Mutating a minibinder against a Sulfurimonas repeat protein

A tryptophan, with an aspartate as its immediate neighbor, is the landmark of this site on a tetratricopeptide repeat protein from Sulfurimonas sp. The surface around it is mostly helical, mixing leucines with charged side chains, and the binder set against it was an 84-residue miniprotein.

Target sequence: MYDEVLKDYPNAIKWYKKAIQKGDVDAINNLAILYKEQKDYPNAIKWYKKAIKKGHIDARKSLGLLYHQQKDKLNSATYMMGMIGHPYTKERVLGLLRDDWKIDEPTLKKAYKLQKTLVPNPYTGGID

Starting binder: SREEIRRILEQLERFIEAARAGDRERAVEAGREFLRLAKRAGLRMGDAGAIVEIYIAGIGPPDRSEFRTLERTRSELRELERAA

Predicted complex (target, then binder):
Amino acid sequence: MYDEVLKDYPNAIKWYKKAIQKGDVDAINNLAILYKEQKDYPNAIKWYKKAIKKGHIDARKSLGLLYHQQKDKLNSATYMMGMIGHPYTKERVLGLLRDDWKIDEPTLKKAYKLQKTLVPNPYTGGID
Amino acid sequence: SREEIRRILEQLERFIEAARAGDRERAVEAGREFLRLAKRAGLRMGDAGAIVEIYIAGIGPPDRSEFRTLERTRSELRELERAA
């Protein structure tokens, strides 16, 4: 509903912020998407991180992709690794990072340690 | 060349249609071909390429914003084809 009004970005932001005040976790992720669509990447990152802290799983993928687009290999791997077990397998997520995004093993080891402190219910099964 | 761009465009259109329909087998087939043809043509697909890679890896369907990115890339390829 809010998205269909969204050619007026200031009003859409206002409506999402109201929904957030009422505890709508999906609205946090939708606000991040709205900032991304406006290419306001600092705000998009801020609101994706807030959605992640509130337990929004898909925000991990979205933030990982955004960091990949910005060529930030460490942060892209960090947040994509948070998808392992929610419900995606280790093999699928590490395969993407290694084979498609070509992130080297030292960076993956750093990302593994970081995601354990940055996402709720992180992956703890190792990356070897 | 115009023909290379046209073939890339066709596979992106097939990917978008199949992914929207939930037809994973056809979406993966089209997505792999899209990436292969773009690589052969020396074209970087940027954000659209990454979205297709995530899908092929089985990490979930594109969200609304990601579909808009794919559609924007489709439009850019149409313009590039016409200019070629």
């Amino acid at each position: 509903m809010y998205d269909e009004v969204l050619k007026d970005y200031p009003n859409a932001i206002k409506w999402y912020k109201k929904a957030i005040q009422k505890g709508d976790v999906d609205a946090i992720n939708n606000l991040a998407i709205l900032y991304k669509e406006q290419k306001d990447y600092p705000n998009a990152i801020k609101w994706y991180k807030k959605a992640i802290k509130k337990g929004h799983i898909d925000a991990r993928k979205s933030l990982g992709l955004l960091y990949h687009q910005q060529k930030d290999k460490l942060n892209s791997a960090t947040y994509m690794m948070g998808m392992i077990g929610h419900p995606y397998t280790k093999e699928r997520v590490l395969g993407l990072l290694r084979d498609d995004w070509k992130i080297d093993e030292p960076t993956l080891k750093k990302a593994y340690k970081l995601q354990k402190t940055l996402v709720p219910n992180p992956y703890t099964g190792g990356i070897d | 060349s115009r023909e290379e761009i046209r073939r890339i465009l066709e596979q992106l259109e097939r990917f978008i249609e199949a992914a929207r329909a939930g037809d994973r087998e056809r979406a993966v087939e089209a997505g792999r071909e899209f990436l292969r043809l773009a690589k052969r043509a020396g074209l970087r697909m940027g954000d659209a390429g990454a979205i297709v890679e995530i899908y092929i890896a089985g990490i979930g369907p594109p969200d609304r914003s990601e579909f808009r990115t794919l559609e924007r890339t489709r439009s850019e390829l149409r313009e590039l084809e016409r200019a070629a």

At the start, the binder's third helix laid I54 against target K61, L65, L96 and W101, with D47, E53 and A57 making contacts on either side. In the following loop, binder I59 reached a patch around target Y88, and the backbone of P61 hydrogen-bonded to target K61. From the fourth helix, binder E66 and R68 formed salt bridges with target K61 and E37, respectively.

All structures here were predicted, and all changes in binding were computed from them rather than measured. Each design was made by mutating the best binder so far, called the working design, and was compared with it.

1. A50→L + G58→F. Binder A50, in helix 3, grazed target L65, H68 and W101, while G58, in the loop, lay just within reach of target Y88 and R92. For this variant, predicted binding deteriorated sharply, and the starting binder was kept. The variant could not be placed reliably on the target. There may have been too little room for a large side chain at one or both positions.

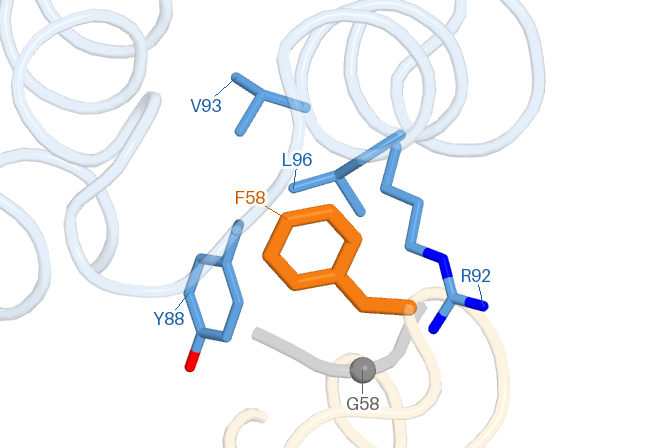
Binder G58→F, with the old residue in gray, the new side chain in orange, and target Y88, R92, V93 and L96 in blue. Dashes in these pictures mark polar contacts in a single prediction; a bond that most other predictions lack is treated as absent in the text.

2. D47→N + E53→H + G58→D. In helix 3, binder D47 hydrogen-bonded to target Q69, and E53 to target W101 while resting against D100; G58 skimmed target Y88 and R92. Against the working design, the trio lost heavily on computed binding and was dropped. No convincing complex emerged. Both designs so far had replaced G58, so the loop may have needed glycine's small size or backbone freedom, though neither tested that alone.

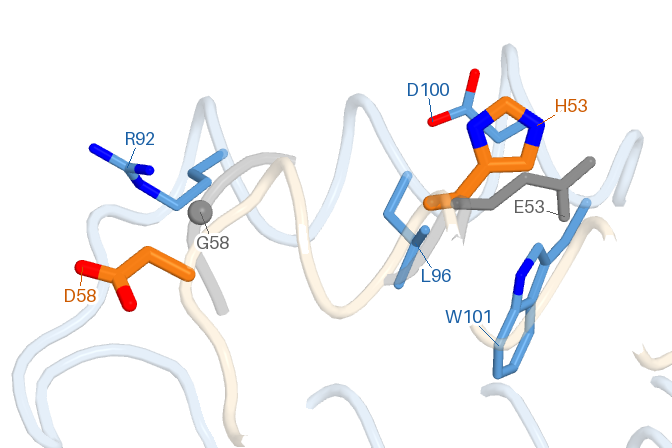
Binder E53→H + G58→D beside target R92, L96, D100 and W101.

3. E53→Q + I59→V. Binder E53 bonded to target W101 with its carboxylate close to that of D100. Binder I59 lay against target M80, Y88, V93 and L96, with a backbone hydrogen bond to Y88. The variant was predicted to engage the target more strongly, and it became the working design. Q53 kept both partners, plausibly because an amide could hydrogen-bond to the tryptophan without repelling the aspartate. V59 settled against target Y88, R92 and V93, and binder S65 gained a hydrogen bond to target E37. Either mutation could have supplied the gain.

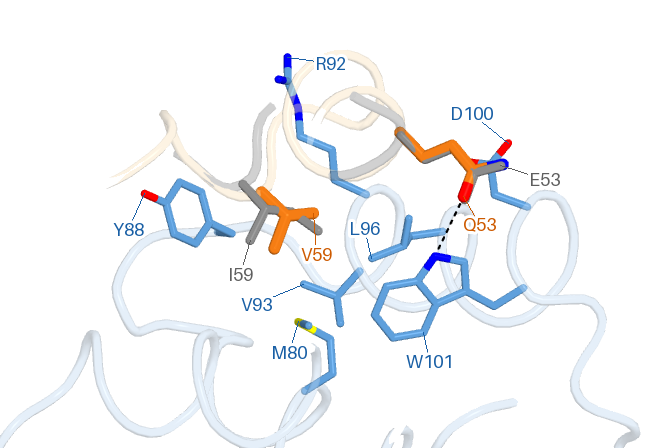
Binder E53→Q + I59→V among target M80, Y88, R92, V93, L96, D100 and W101.

4. D47→H. Binder D47 both leaned on and hydrogen-bonded to target Q69. After the mutation, the binder showed a loss in modelled affinity, so aspartate stayed. Histidine still touched Q69 but made no hydrogen bond, suggesting that contact alone was a poor substitute for a polar interaction here.

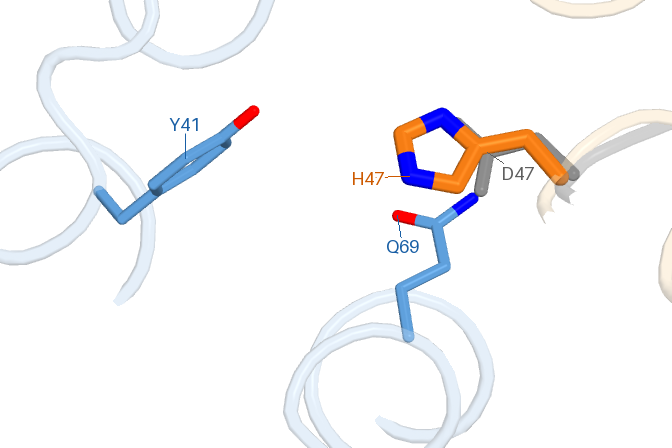
Binder D47→H near target Y41 and Q69.

5. R68→S. In the working design, binder R68 on helix 4 only brushed target I33 and E37. The computed verdict was a loss, and arginine was retained. Serine made no consistent contact, and the bond between binder S65 and target E37 disappeared. The arginine may have helped hold this helix in place through its attraction to the nearby glutamate.

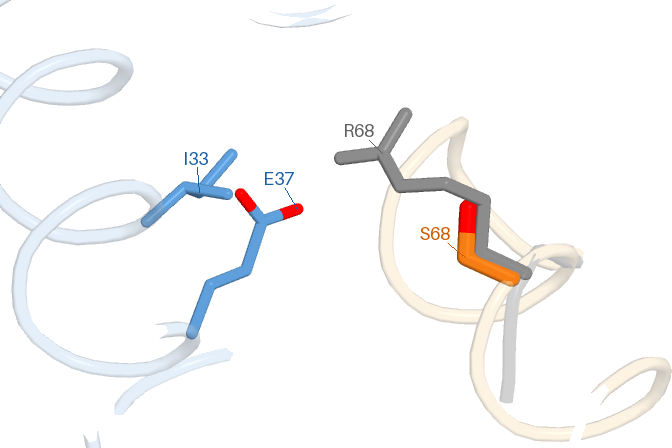
Binder R68→S with target I33 and E37.

6. S65→T. Binder S65, early in helix 4, hydrogen-bonded to target K36 and E37. For predicted binding, the mutation was very harmful, and it was discarded. Threonine rested against target I33 and made neither bond. Its extra methyl group probably kept the hydroxyl from pointing where serine's had.

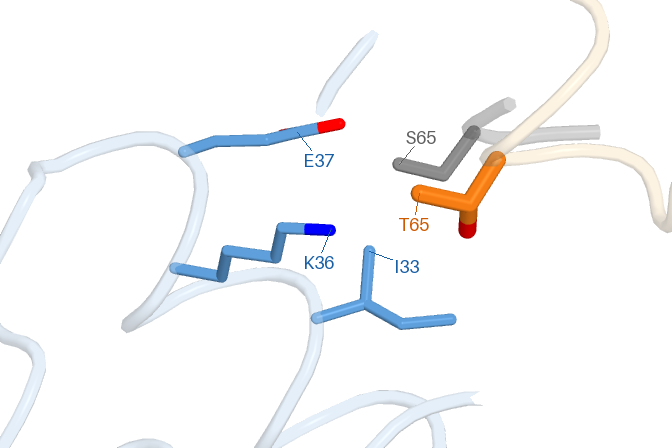
Binder S65→T facing target I33, K36 and E37.

7. D47→E. Binder D47 still had target Q69 as its hydrogen-bonding partner. For this variant, modelled binding improved, and E47 was carried forward. The glutamate gave up that bond but formed a salt bridge with target K36 and lay along L65 and Q69. One more methylene apparently brought the same charge within reach of the lysine.

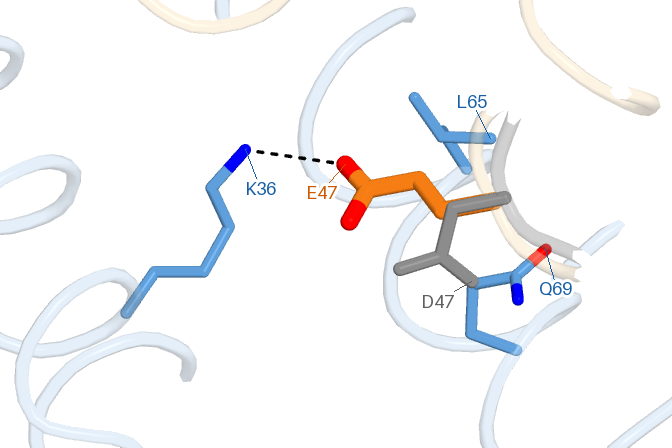
Binder D47→E with target K36, L65 and Q69.

8. D63→T + E79→R. Binder D63, in the loop before helix 4, made glancing contact with target K61 and S62; E79, far along that helix, had no regular partner on the target. Against the working design, the pair lost on predicted binding and was set aside. T63 grazed target D58 and K61, R79 remained unengaged, and binder S65 lost its bond to target K36. These small shifts did not show which mutation was responsible.

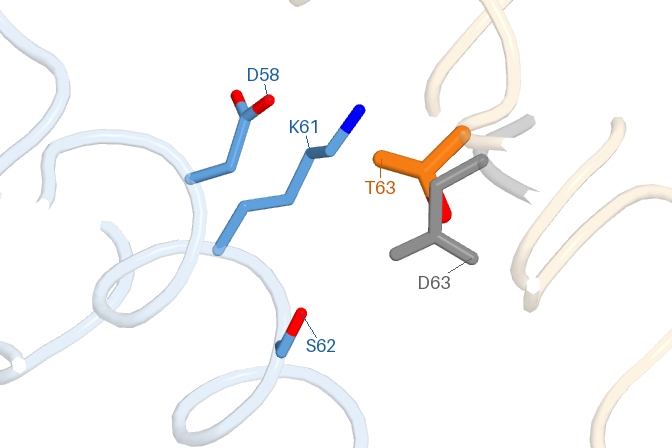
Binder D63→T near target D58, K61 and S62.

9. D63→T. This time binder D63, at the fringe of target K61 and S62, was mutated alone. The variant engaged the target less strongly in the calculation and was not kept. Threonine pressed against target D58, and binder S65 again let go of target K36, although an unfavorable approach of binder R44 to target K71 also vanished. The threonine was thus enough for a loss without E79→R, perhaps because it removed a negative charge near target K61.

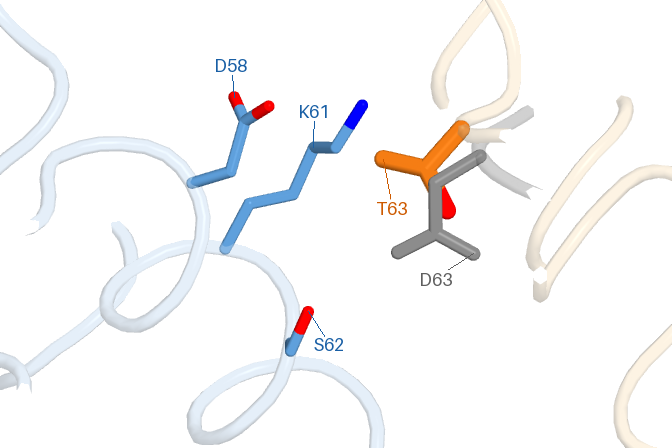
Binder D63→T alongside target D58, K61 and S62.

10. D63→E. The same binder aspartate, lightly touching target K61 and S62, was lengthened with its charge intact. Expected affinity fell after the mutation, and D63 remained. Glutamate hydrogen-bonded to target S62 but came close to the like-charged D58, and the bond from binder S65 to target K36 was lost once more. Taken with the threonine result, this suggested that the position suited an acid short enough to stay clear of target D58.

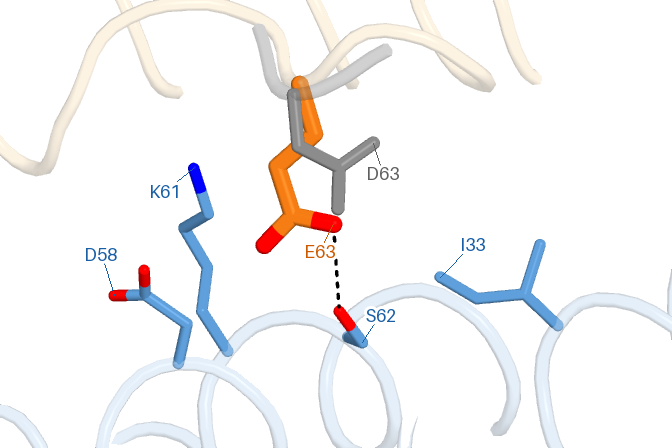
Binder D63→E with target I33, D58, K61 and S62.

11. R44→D + I56→V + E66→Q. Binder R44, in the loop before helix 3, sat near the similarly positive target K71, and I56 in helix 3 had no lasting target contact. Binder E66 formed a salt bridge with target K61 and touched L65. The computed verdict was a gain, and all three mutations entered the working design. Neither D44 nor V56 held a target contact, while Q66 kept only L65. Binder R68 came to rest on target L6, and S65 lost its bond to target K36. Relief of repulsion at position 44 was a plausible cause, but it was not isolated. Evidently a design could advance without the serine's bond to K36, making its loss a doubtful explanation for the results at position 63.

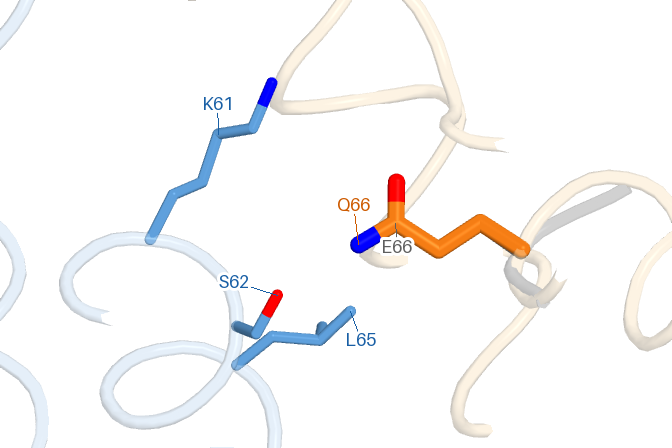
Binder E66→Q beside target K61, S62 and L65.

12. A57→D + D63→E. Binder A57, at the end of helix 3, sat against target L96, and D63 now just grazed target S62. For this variant, predicted binding deteriorated severely, and the working design stood. No dependable binding geometry was found. D63→E had already been unfavorable alone, and putting a carboxylate against a leucine probably added a cost of its own.

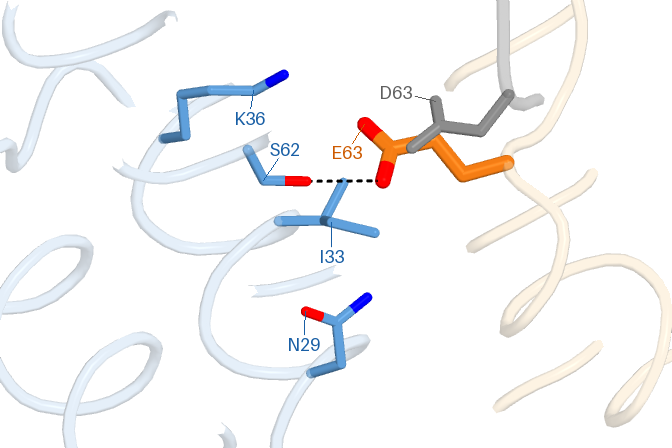
Binder D63→E with target N29, I33, K36 and S62.

13. A57→V. The methyl group of binder A57 touched target L96. Against the working design, valine lost by a wide margin on modelled binding and was rejected. It still met L96, but binder E47 came away from target L65, and binder R68 from target L6. Such distant changes suggested that the branched side chain had shifted the whole binder in its seat.

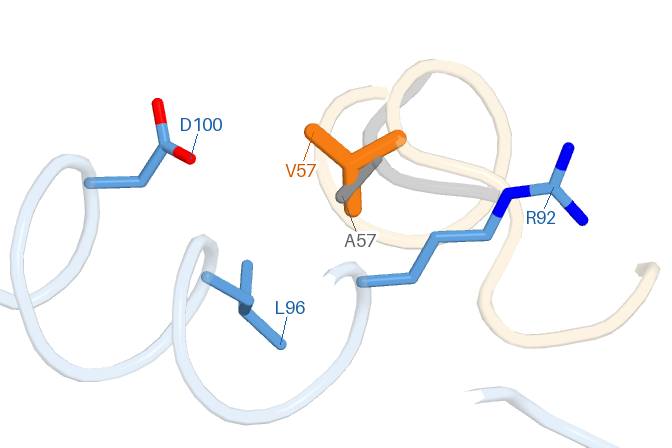
Binder A57→V near target R92, L96 and D100.

14. V59→Y + S65→D. Binder V59 nestled among target Y88, R92, V93 and L96, while S65 touched target I33 and hydrogen-bonded to E37. The variant was predicted to engage the target far less strongly and was abandoned. Its placement was too uncertain to read contacts from. Tyrosine may have overfilled the patch, aspartate may have been repelled by target E37, or both.

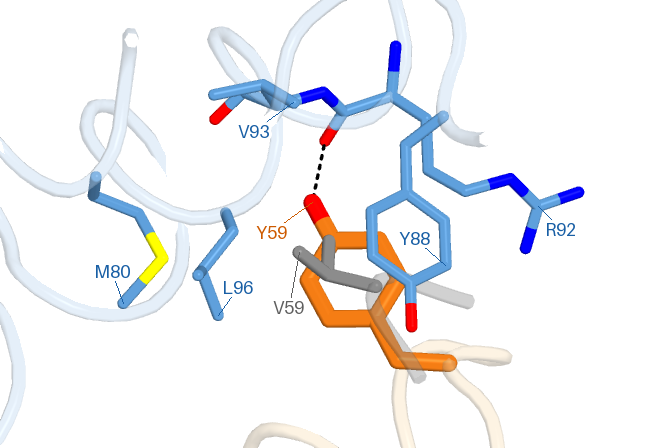
Binder V59→Y among target M80, Y88, R92, V93 and L96.

15. I51→K + R68→F + R72→Y. Binder I51, in helix 3, lay on target L65. In helix 4, R68 now paired with target D3 and touched L6, and R72 paired with target E37. After these mutations, computed affinity dropped steeply, and none was kept. The complex had no well-defined arrangement. Removing the arginine salt bridges and putting a charge into a hydrophobic contact were both plausible causes, and this design could not separate them.

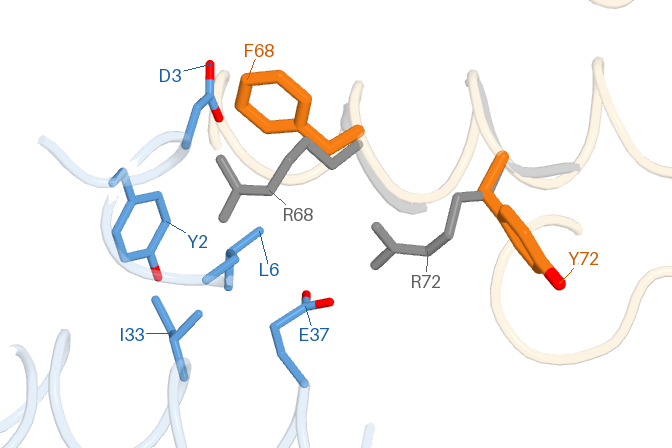
Binder R68→F + R72→Y, superimposed on the earlier design's pose, with target Y2, D3, L6, I33 and E37.

16. A57→D. Binder A57, the neighbor of target L96, was now replaced by aspartate with no other mutation. The predicted verdict was a large loss, so alanine stayed. The binder again found no reliable position, showing that this mutation could do that without D63→E. Since valine had also fared badly, the likeliest reading was a tight, nonpolar spot with room for little more than a methyl group.

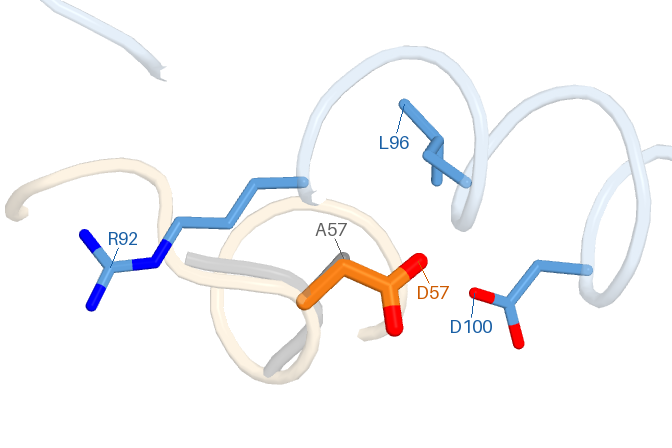
Binder A57→D, superimposed on the earlier design's pose, with target R92, L96 and D100.

17. E47→A + P61→Q. Binder E47 paired with target K36 and lay along L65 and Q69, while loop residue P61 bonded through its backbone to target K61. For modelled binding, the combination was very harmful, and it was not adopted. Alanine scarcely reached L65 and Q69, whereas Q61 preserved the backbone bond. A new salt bridge from binder D44 to target K71 and a restored bond from binder S65 to target K36 did not compensate. Losing the glutamate's contacts fitted the earlier results at position 47, but losing proline's rigidity may also have mattered.

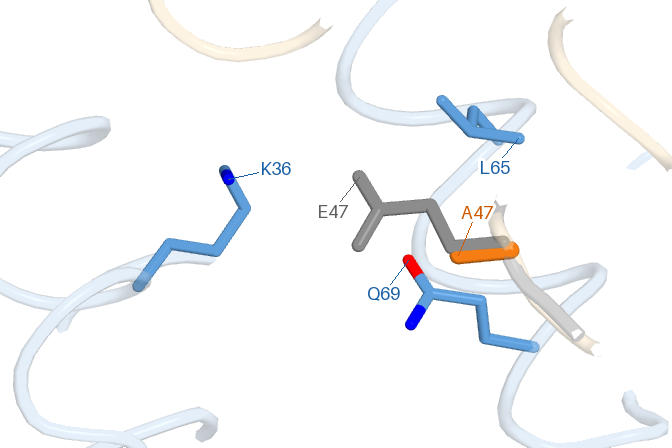
Binder E47→A with target K36, L65 and Q69.

18. Q53→I. Binder Q53 rested on target D100 and hydrogen-bonded to W101. For this variant, predicted binding deteriorated greatly, and glutamine was retained. Isoleucine still touched D100 but could not accept the tryptophan's hydrogen bond. In helix 4, binder R64 lost its salt bridge to target D3, S65 its bond to target E37, and Q66 its contact with target L65. The bond to W101 may therefore have helped set the register of the whole interface.

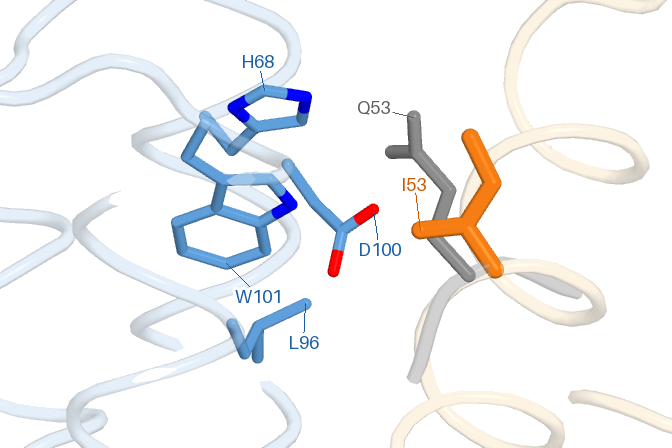
Binder Q53→I among target H68, L96, D100 and W101.

The best binder overall was design 11, which carried R44→D + D47→E + E53→Q + I56→V + I59→V + E66→Q relative to the start. It was predicted to bind far better than the starting binder, and its interface was modelled with confidence.

Final binder: SREEIRRILEQLERFIEAARAGDRERAVEAGREFLRLAKRAGLDMGEAGAIVQIYVAGVGPPDRSQFRTLERTRSELRELERAA

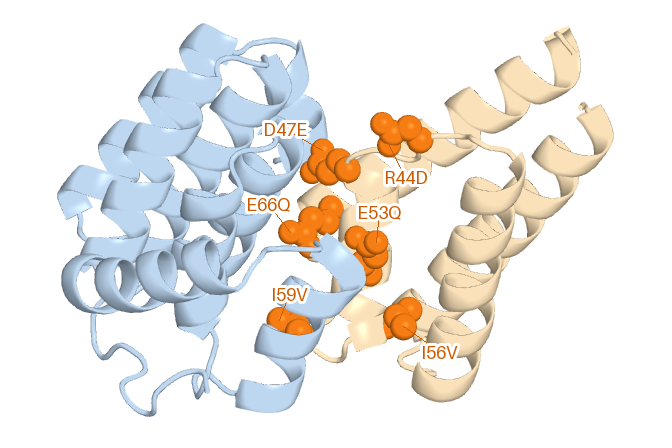
The final complex, with the target in pale blue, the binder in pale orange, and side chains that differ from the start as orange spheres.

For this target, the predictions favored a closely fitted hydrophobic center. Binder I51 and I54 covered target L65, with I54 extending to L96 and W101, although neither isoleucine was tested alone. Binder position 57 did best as alanine against target L96, followed by glycine at 58 and a compact aliphatic residue at 59 for the patch around target Y88 and V93.

Around that center, they favored polar side chains of the appropriate length: glutamate at binder position 47 to reach target K36, a hydrogen-bond acceptor at 53 for target W101 (probably best neutral, given D100 next door), aspartate at 63, and serine at 65 for target E37. Binder arginines at 64, 68 and 72 complemented target D3 and E37. The predictions disfavored bulk or charge at 57, branching at 65, and side chains at 47, 53 or 68 that gave up their polar partners. Less certainly, because the evidence came from combined mutations, they also argued against replacing binder G58 or leaving like charges beside target D100 and K71.